Scientist: Let's start with the surface. The target is adenylate kinase from Candidatus Pacearchaeota, an enzyme that shuttles phosphate between adenine nucleotides. Which part does the binder cover?

Colleague: Mainly the glycine-rich loop near the start of the chain and the long helices toward its end, which mix greasy patches with charged residues. A short loop between those regions in sequence adds a rim. The binder is a 63-residue, three-helix miniprotein. Everything we say about poses and outcomes is computed by a model, and nothing has been measured in an assay.

Scientist: Here are the two chains we begin from.
Target: MDKYRAIVIFGPPGSGKGTQAKLFPKRYVHFSTGEMCRNVDTSTNLGKRIRERIDAGNLISDGMIVDLLKQNLKKSIESGGYDPNEQIILLDGIPRNPEQAVMISSFIDITAVISLEIPDEEIVKRLLKRAKIEGRPDDASEDIIRNRIKIYNQQTHEVLEMYLGSVIKINGLGTVEEVSARIFSSFSKKSSH
Starting binder: MKTKREKYREQYRKFLFKFLKKQLPDWSDEEIEKLVREFAAFEEYEDDDDWYDILLEFFKKNR

Modelled complex:
């Protein structure tokens, strides 16, 4: 049957991805795994199990995350918050790995993948500046930042390979307005259909 | 069997434990493990963009 149309946004730590997602026009409806999990309905079996795993410090399985997305899409359609005939999903935080990408492909058609690109050294610089408290920047602080960047790059690389022809790399350096303009300039080349 | 996501998360939790243990030398390993579990569960859903600010606020809140 017809799949829901979507785009995905990726950005490394320090990229401003969340800010950019909020600037998307109303034609896009934002679905964020962070928001879905925070707002999970614990009166359902799925929601209760997700809450229990979060509270135990355990991973939510790929199947659970995908099922949560399906549940949120259904609710949003029923409430009128998302109209699949007129609107496009903006996915944030999913897919995070190829297994998730395969699972969502059964009901979502990803037509573009926005990848905010920032050099690793700029990410390190930005994040070290944010360390204003007693956890002062030192070799260990830089080490954990670099480790997180490495993990992000490894996970994202695998997913991006699945969408190579659909990836739009956006220079993430500059002001919020400059980055936003680059994103929407890329859409004007591909928009209308 | 562990997925690639589970492997990456375990790798990250290992480094997070080492980081927090260095930052909180007076805390027991058990207390540090609890922080790692709580933070790791939290970060699964948060935007990678804000990860470090969240870590620092979590650290500050628990000092």
């Amino acid at each position: 049957m017809d799949k829901y149309r979507a785009i995905v946004i990726f950005g490394p730590p320090g990229s401003g991805k969340g800010t950019q997602a909020k600037l998307f026009p109303k034609r896009y409806v934002h679905f964020s795994t962070g928001e879905m999990c925070r707002n999970v309905d614990t009166s359902t079996n799925l929601g209760k199990r997700i809450r229990e795993r979060i509270d135990a410090g355990n991973l939510i399985s790929d199947g659970m995350i995908v099922d949560l997305l399906k549940q949120n899409l259904k609710k949003s359609i029923e409430s009128g918050g998302y109209d699949p005939n007129e609107q496009i999903i903006l996915l944030d935080g999913i897919p995070r790995n190829p297994e998730q990408a395969v699972m969502i492909s059964s009901f979502i058609d990803i037509t573009a993948v926005i990848s905010l690109e920032i050099p690793d050294e700029e990410i390190v610089k930005r994040l070290l500046k944010r360390a204003k408290i007693e956890g002062r920047p030192d070799d260990a602080s830089e080490d954990i930042i670099r480790n997180r960047i490495k993990i992000y790059n490894q996970q994202t690389h695998e997913v991006l390979e699945m969408y190579l022809g659909s990836v739009i790399k956006i220079n993430g350096l500059g002001t919020v307005e400059e980055v936003s303009a680059r994103i929407f300039s890329s859409f004007s080349k591909k928009s209308s259909h | 069997m562990k997925t690639k996501r589970e492997k990456y998360r375990e790798q990250y939790r290992k480094f997070l434990f080492k980081f927090l243990k260095k930052q909180l030398p007076d805390w027991s390993d058990e207390e540090i493990e609890k922080l790692v579990r709580e933070f790791a569960a939290f970060e699964e859903y948060e935007d990678d963009d804000d990860w470090y600010d969240i870590l620092l606020e979590f650290f500050k809140k628990n000092r």
The first design combines R5F and Q11E, both in the binder's helix 1. What happens?

Colleague: Predicted affinity stays about level, so the starting binder remains the running best. The start has no pose the model trusts, so the old contacts are unknown. In the new design, Phe5 rests on target Asn97, Pro98, Gln155 and Glu158, while Glu11 has no lasting contact. Perhaps the ring's new packing only offsets the lost positive charge.

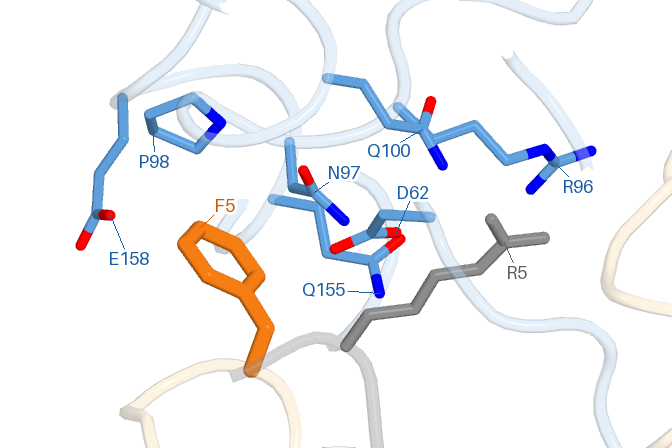
Close-up of R5F, with the old side chain gray, the new one orange and target residues including Asn97, Pro98, Gln155 and Glu158 blue. Each close-up shows one of several predicted models, with close polar atoms joined by dashes; the text follows the consensus of the predictions, so the two can differ.

Scientist: Next, from the same start: R13F in helix 1, R37Y in helix 2 and D53Y in helix 3.

Colleague: The calculation disfavors it, and the start stays. Neither version is placed reliably, so no contact explains the drop. All three swaps replace a charge with an aromatic ring, which may suit a partly charged surface poorly, but the set can't be split.

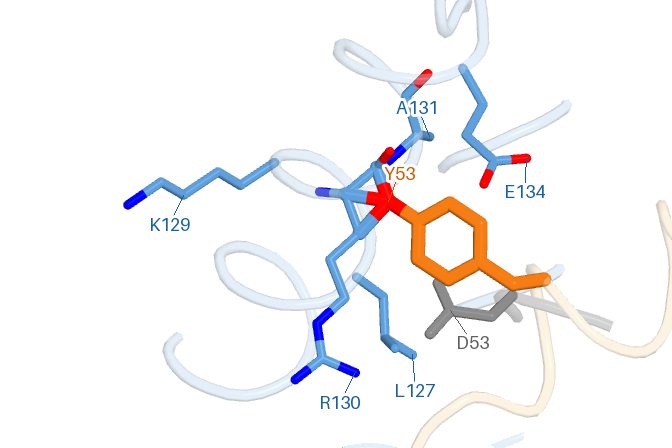
Close-up of D53Y, with target residues Leu127, Lys129, Arg130, Ala131 and Glu134.

Scientist: Then R5K and F15M in helix 1, with L56A in helix 3?

Colleague: This one is predicted to destabilize the complex, so nothing carries forward. Again there are no dependable contacts before or after. R5K keeps the positive charge, whereas L56A removes greasy bulk; that loss may matter, though the trio hides which swap is responsible.

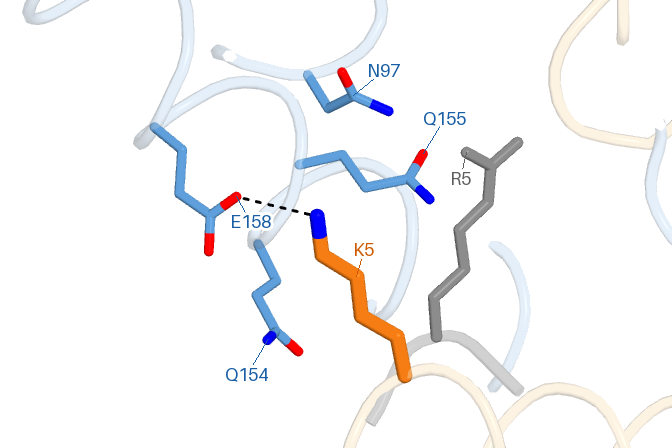
Close-up of R5K, with the old binder laid onto the new pose and target residues Asn97, Gln154, Gln155 and Glu158.

Scientist: What about Y8S and Q23E in helix 1, plus R37A in helix 2?

Colleague: No real change in the prediction, and the running best stands. The swaps remove an aromatic ring, add a negative charge and delete a positive one. With no trustworthy pose on either side, we can't tell whether these effects are small or cancel.

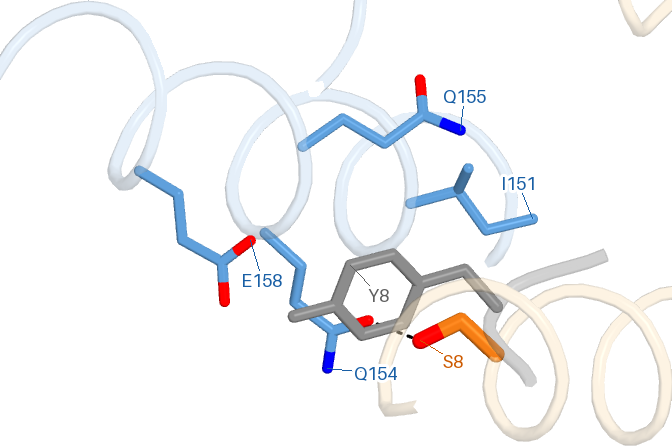
Close-up of Y8S, with target residues Ile151, Gln154, Gln155 and Glu158.

Scientist: Now F15P in helix 1, E43A in helix 2 and D49Q in helix 3, still on the start.

Colleague: It comes out behind in the prediction and is dropped. The contacts are unresolved in both designs. Together the swaps take away a large aromatic side chain and two negative charges, and either kind of loss could plausibly hurt.

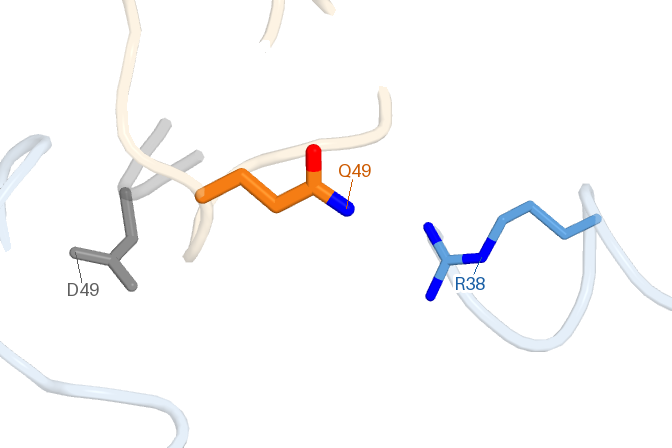
Close-up of D49Q, with the old binder laid onto the new pose and target residue Arg38.

Scientist: And R5K with Y8W in helix 1, and L56F in helix 3?

Colleague: Predicted affinity falls, leaving the start in place. Here the charge at position 5 is kept, and positions 8 and 56 both get bulkier. Extra size may not fit, but without a firm pose that is only a guess.

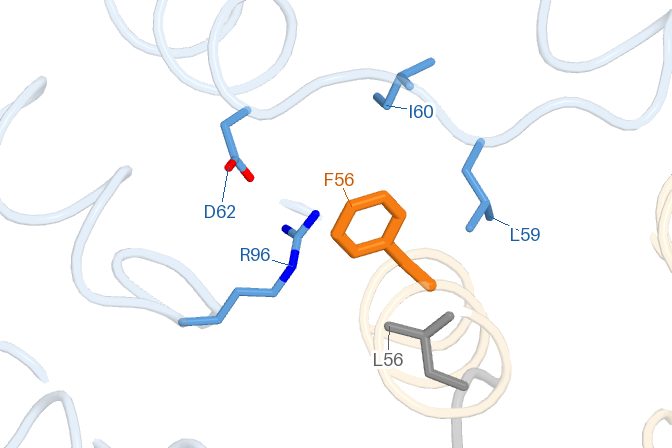
Close-up of L56F, with the old binder laid onto the new pose and target residues Leu59, Ile60, Asp62 and Arg96.

Scientist: A pair next: Y45H at the end of helix 2 and F59E in helix 3.

Colleague: Disfavored by the calculation; the start survives. No contacts can be read for either residue. Both swaps make the side chain more polar, and F59E puts a charge where a greasy ring was, a likely but unproven cost.

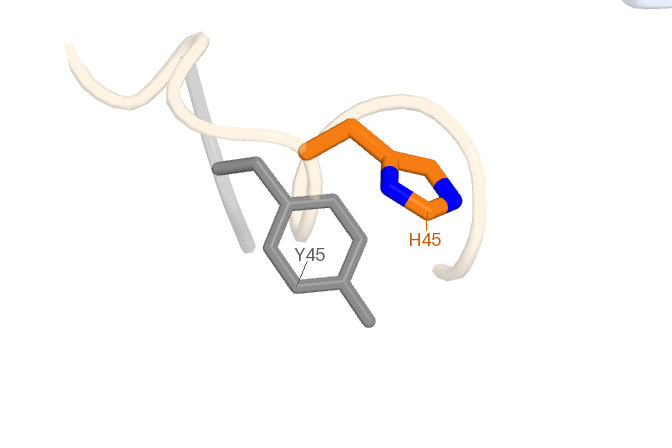
Close-up of Y45H, with the old binder laid onto the new pose and no target residue near enough to be drawn.

Scientist: Q11S in helix 1 with D49Q in helix 3?

Colleague: The pair is predicted to weaken binding, so it isn't kept. The pose is uncertain before and after. D49Q removes a negative charge and Q11S shortens a polar side chain; the first looks the more drastic change, but the two aren't separated.

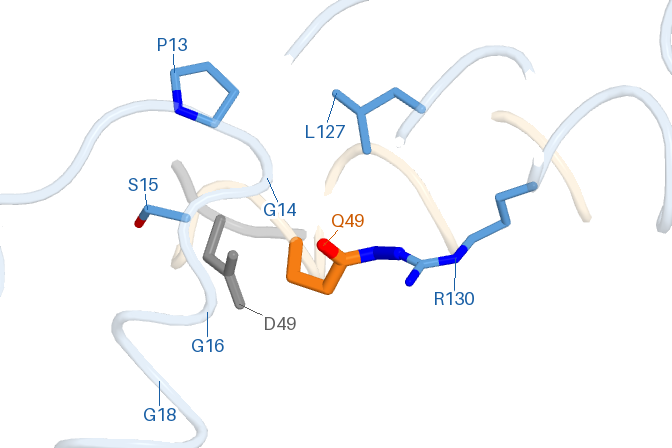
Close-up of D49Q, with target residues including Pro13, Gly14, Ser15, Gly16 and Arg130.

Scientist: A single swap now, R9M in helix 1.

Colleague: The prediction calls it even with the start, which remains the running best. Neither Arg9 nor Met9 has a settled set of contacts. Trading charge for a greasy chain appears to bring no net benefit here.

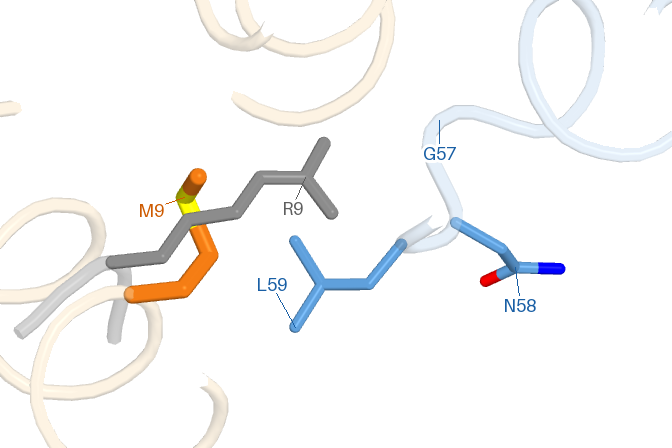
Close-up of R9M, with target residues Gly57, Asn58 and Leu59.

Scientist: Same position, different residue: R9Q, alone.

Colleague: It comes out ahead, and R9Q joins the running best. Arg9 had no reliable placement, while Gln9 sits against target Leu59. An uncharged but polar side chain may suit this spot better than the charged arginine or greasy methionine.

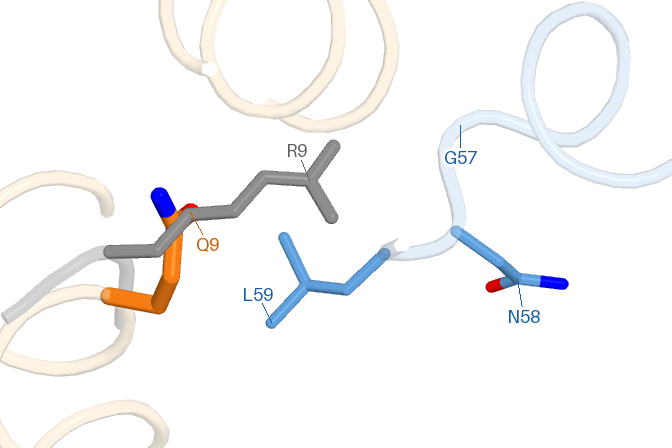
Close-up of R9Q, with target residues Gly57, Asn58 and Leu59.

Scientist: On top of that, W27K in the loop after helix 1, with F42Q and E44Q in helix 2.

Colleague: A large gain: the design is strongly favored by the calculation, and all three swaps carry forward. Position 27 has no lasting contact either way, and Gln42 only grazes Ile54. Glu44 had just a backbone hydrogen bond to Arg96. Gln44 keeps it, and its side chain adds hydrogen bonds to the backbone of Asn58 and Ile60 while packing against Leu59 and Ile60. Losing the charge probably helps there, though the three swaps came together. It isn't all gain, since Lys4 loses a salt bridge with Glu158.

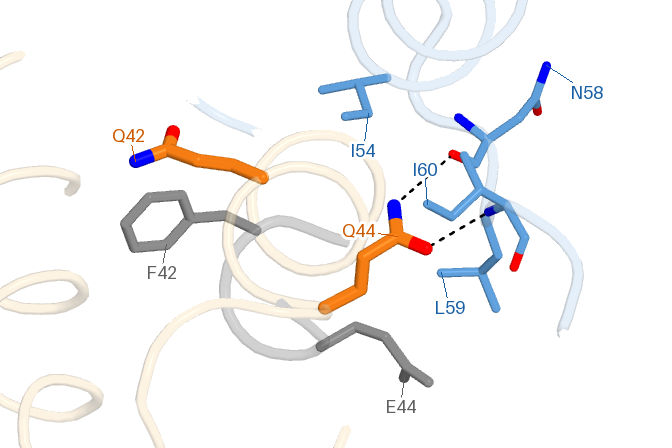
Close-up of E44Q and F42Q, with target residues Ile54, Asn58, Leu59 and Ile60.

Scientist: Next, Q23D near the end of helix 1 and W51F in helix 3.

Colleague: The complex is predicted to be less stable, so the running best holds. Gln23 lightly touched Asp138, whereas Asp23 forms a salt bridge with Arg136. Trp51 packed against Leu127, Ile144, Ile145 and Arg148; Phe51 gives up Ile144 and picks up Pro13. The smaller ring may fill the greasy patch less well, but several contacts are gained, so they don't fully account for the drop.

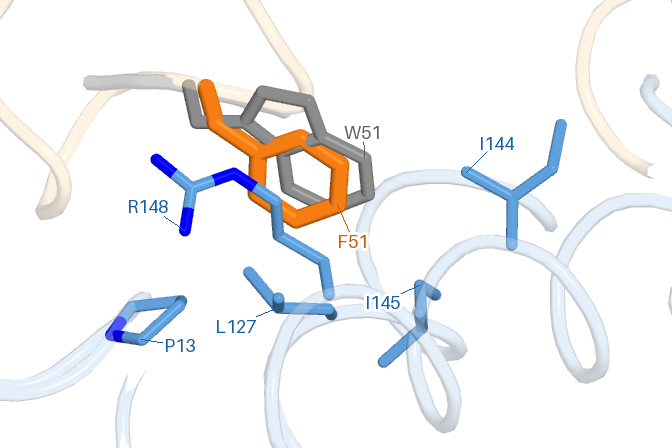
Close-up of W51F, with target residues Pro13, Leu127, Ile144, Ile145 and Arg148.

Scientist: Y8G in helix 1, by itself?

Colleague: Essentially a tie, so Tyr8 stays. Tyr8 lay against Lys150, Ile151 and Gln154, and Gly8 merely brushes Ile151. Losing a whole aromatic side chain at no predicted cost suggests these contacts contribute little.

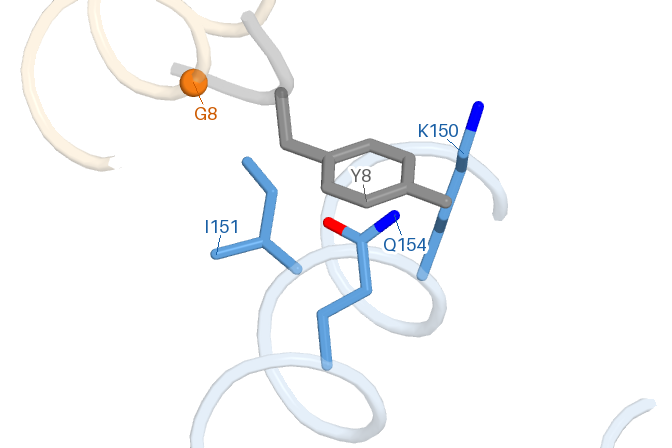
Close-up of Y8G, with target residues Lys150, Ile151 and Gln154.

Scientist: Q44E in helix 2 with Y52F in helix 3.

Colleague: Predicted affinity drops, and neither swap is kept. Glu44 still packs on Leu59 but loses the hydrogen bonds to Asn58, Ile60 and Arg96. Phe52 touches the same Leu127, Ala131 and Ile145 as Tyr52 did. The restored negative charge at 44 is therefore the likelier culprit, although new salt bridges from Lys4 and Arg5 cloud the picture.

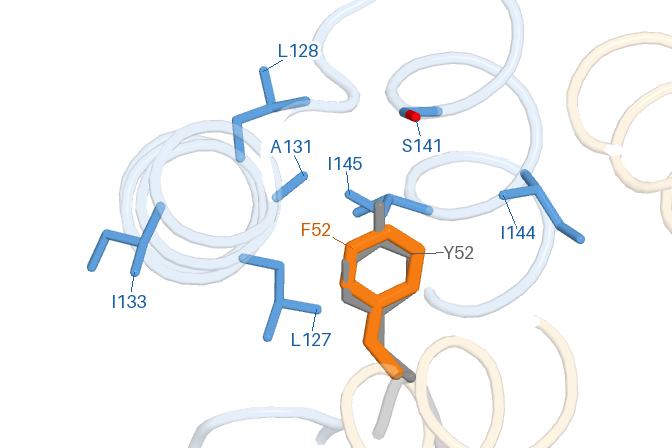
Close-up of Y52F, with target residues including Leu127, Ala131, Ser141, Ile144 and Ile145.

Scientist: Then F15L in helix 1, D47S in the loop before helix 3, and D49W at the start of helix 3.

Colleague: This falls behind the running best and goes no further. Phe15 packed on Asp143, Ile144 and Asn147; Leu15 keeps only Asn147. Asp47 had a salt bridge with Lys17, despite sitting near the like-charged Asp92, and Ser47 leaves a hydrogen bond to Lys17. Asp49's side chain hydrogen-bonded to the backbone of Gly14 through Lys17; Trp49 packs on Gly14, Arg126, Leu127 and Arg130 instead. Losing two negative charges beside Lys17 is a plausible cost, but the three swaps share the blame.

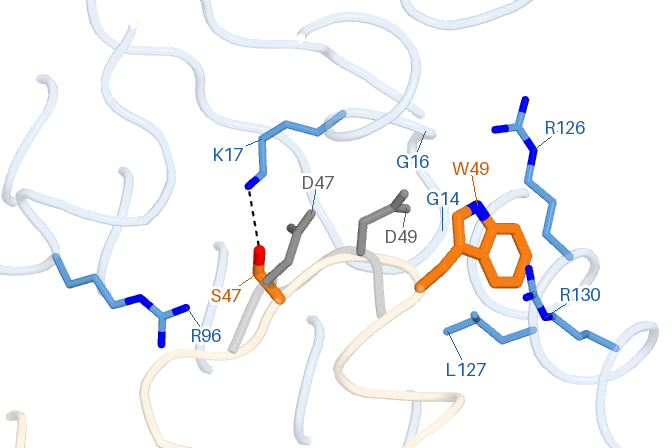
Close-up of D49W and D47S, with target residues including Gly14, Gly16, Lys17, Leu127 and Arg130.

Scientist: A40G in helix 2, together with Y52F in helix 3?

Colleague: The prediction puts it ahead, so both swaps enter the running best. The contacts hardly say why. Position 40 just grazes Leu59 before and after, and Phe52 keeps Tyr52's packing on Leu127, Ala131 and Ile145. Elsewhere, Tyr45 gains Ile54 but loses Thr33. A less polar ring may suit that greasy patch, though A40G could equally be responsible.

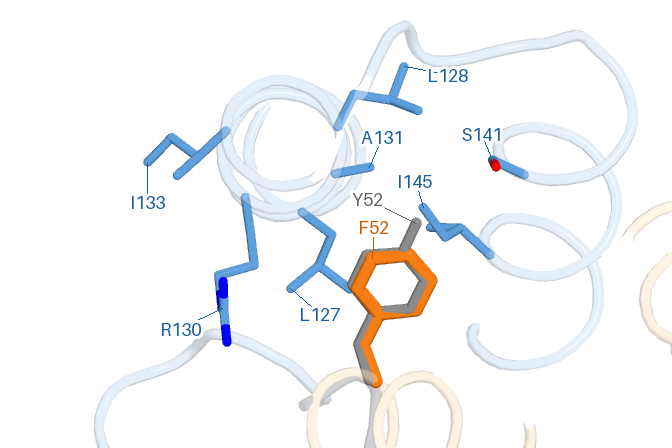
Close-up of Y52F, with target residues including Leu127, Arg130, Ala131, Ser141 and Ile145.

Scientist: K22R in helix 1, alone.

Colleague: It is predicted to destabilize the complex, so Lys22 remains. Lys22 packs on Asp138 and forms a salt bridge with it. Arg22 packs on Ala140 instead, and the salt bridge is gone. Both residues are positive, so the likely problem is the lost pairing, perhaps because arginine is larger.

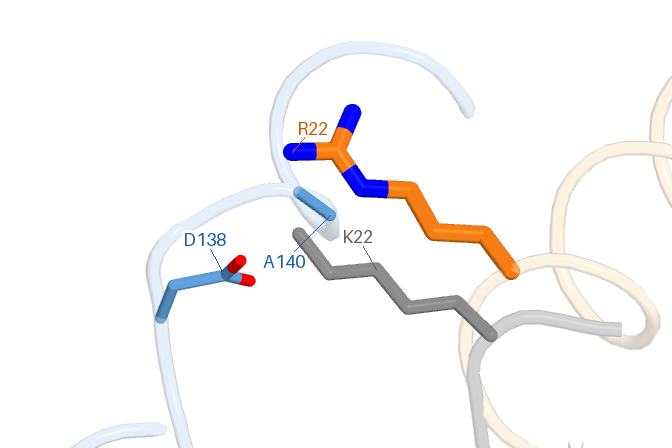
Close-up of K22R, with target residues Asp138 and Ala140.

Scientist: And R5F in helix 1 with W51F in helix 3, on the running best?

Colleague: Disfavored again; both originals stay. Arg5 had salt bridges with Glu99 and Glu158, and Phe5 packs on Ile151 and Gln155 instead. Phe51 keeps Pro13, Ile145 and Arg148 but loses Leu127 and Ile144. Lost charge pairing and lost aromatic bulk could each contribute, and this design doesn't separate them.

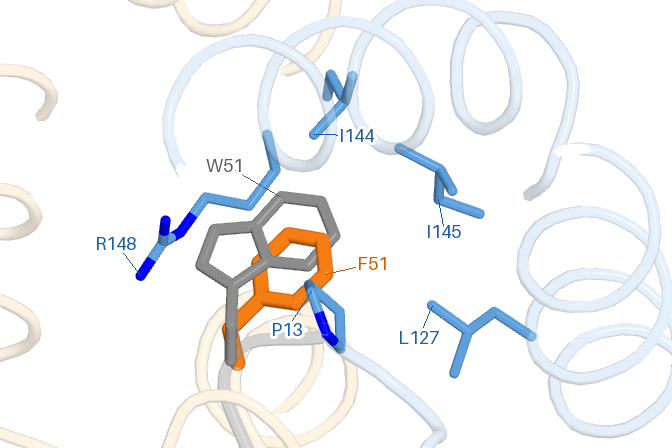
Close-up of W51F, with target residues Pro13, Leu127, Ile144, Ile145 and Arg148.

Scientist: So where does that leave us?

Colleague: The overall best is the start plus R9Q, W27K, F42Q, E44Q, A40G and Y52F, and it is predicted to be far better than the start.
Final binder: MKTKREKYQEQYRKFLFKFLKKQLPDKSDEEIEKLVREFGAQEQYEDDDDWFDILLEFFKKNR
Its predicted pose is now a confident one.

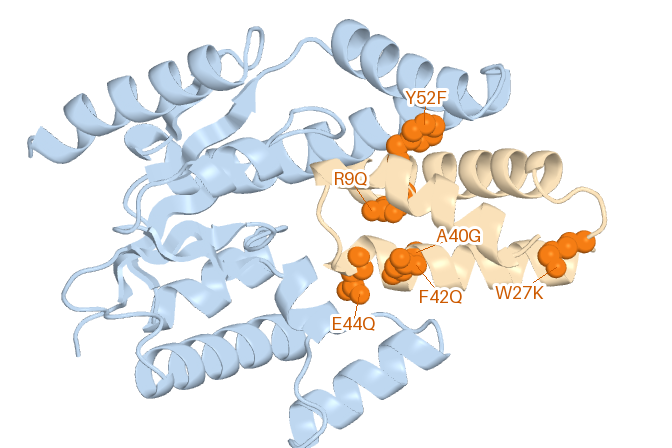
The whole final complex, with the target pale blue, the binder pale orange and the side chains that differ from the start shown as orange spheres.

Scientist: What does this target want from a binder?

Colleague: The predictions favor an interface with three parts. The greasy patch around Leu127, Ile144 and Ile145 is filled by Phe15, Trp51 and Phe52. Large aromatics look right there: every design that replaced Phe15 or Trp51 fell behind, though always alongside other swaps. Phe52 appears in one better design and one worse one, so its own value is unsettled.

Scientist: And the charged parts?

Colleague: The glycine-rich loop favors an acid at 49, where Asp49 reaches the backbone from Gly14 to Gly18. Glutamine and tryptophan there both sit in losing designs, again with company. Asp47 pairs with Lys17 nearby. On the helices, Lys22 pairing with Asp138 has the cleanest support, because K22R was tried alone. Arg5 pairs with Glu99 and Glu158, but its evidence is mixed: R5F was neutral on the start and part of a losing pair later.

Scientist: That leaves the rim by Leu59.

Colleague: There, neutral and polar looks best. Glutamine at 9 beat arginine on its own, while methionine only matched it. Gln44 bonds with the Ile60 backbone, and both designs that changed position 44 point toward glutamine over glutamate, though never in isolation. So avoid a negative charge at 44, a shrunken ring at 51 and the loss of the acid at 49. Position 8 matters least, since glycine there costs nothing in the prediction. Whether any of this holds in a real complex is still unknown.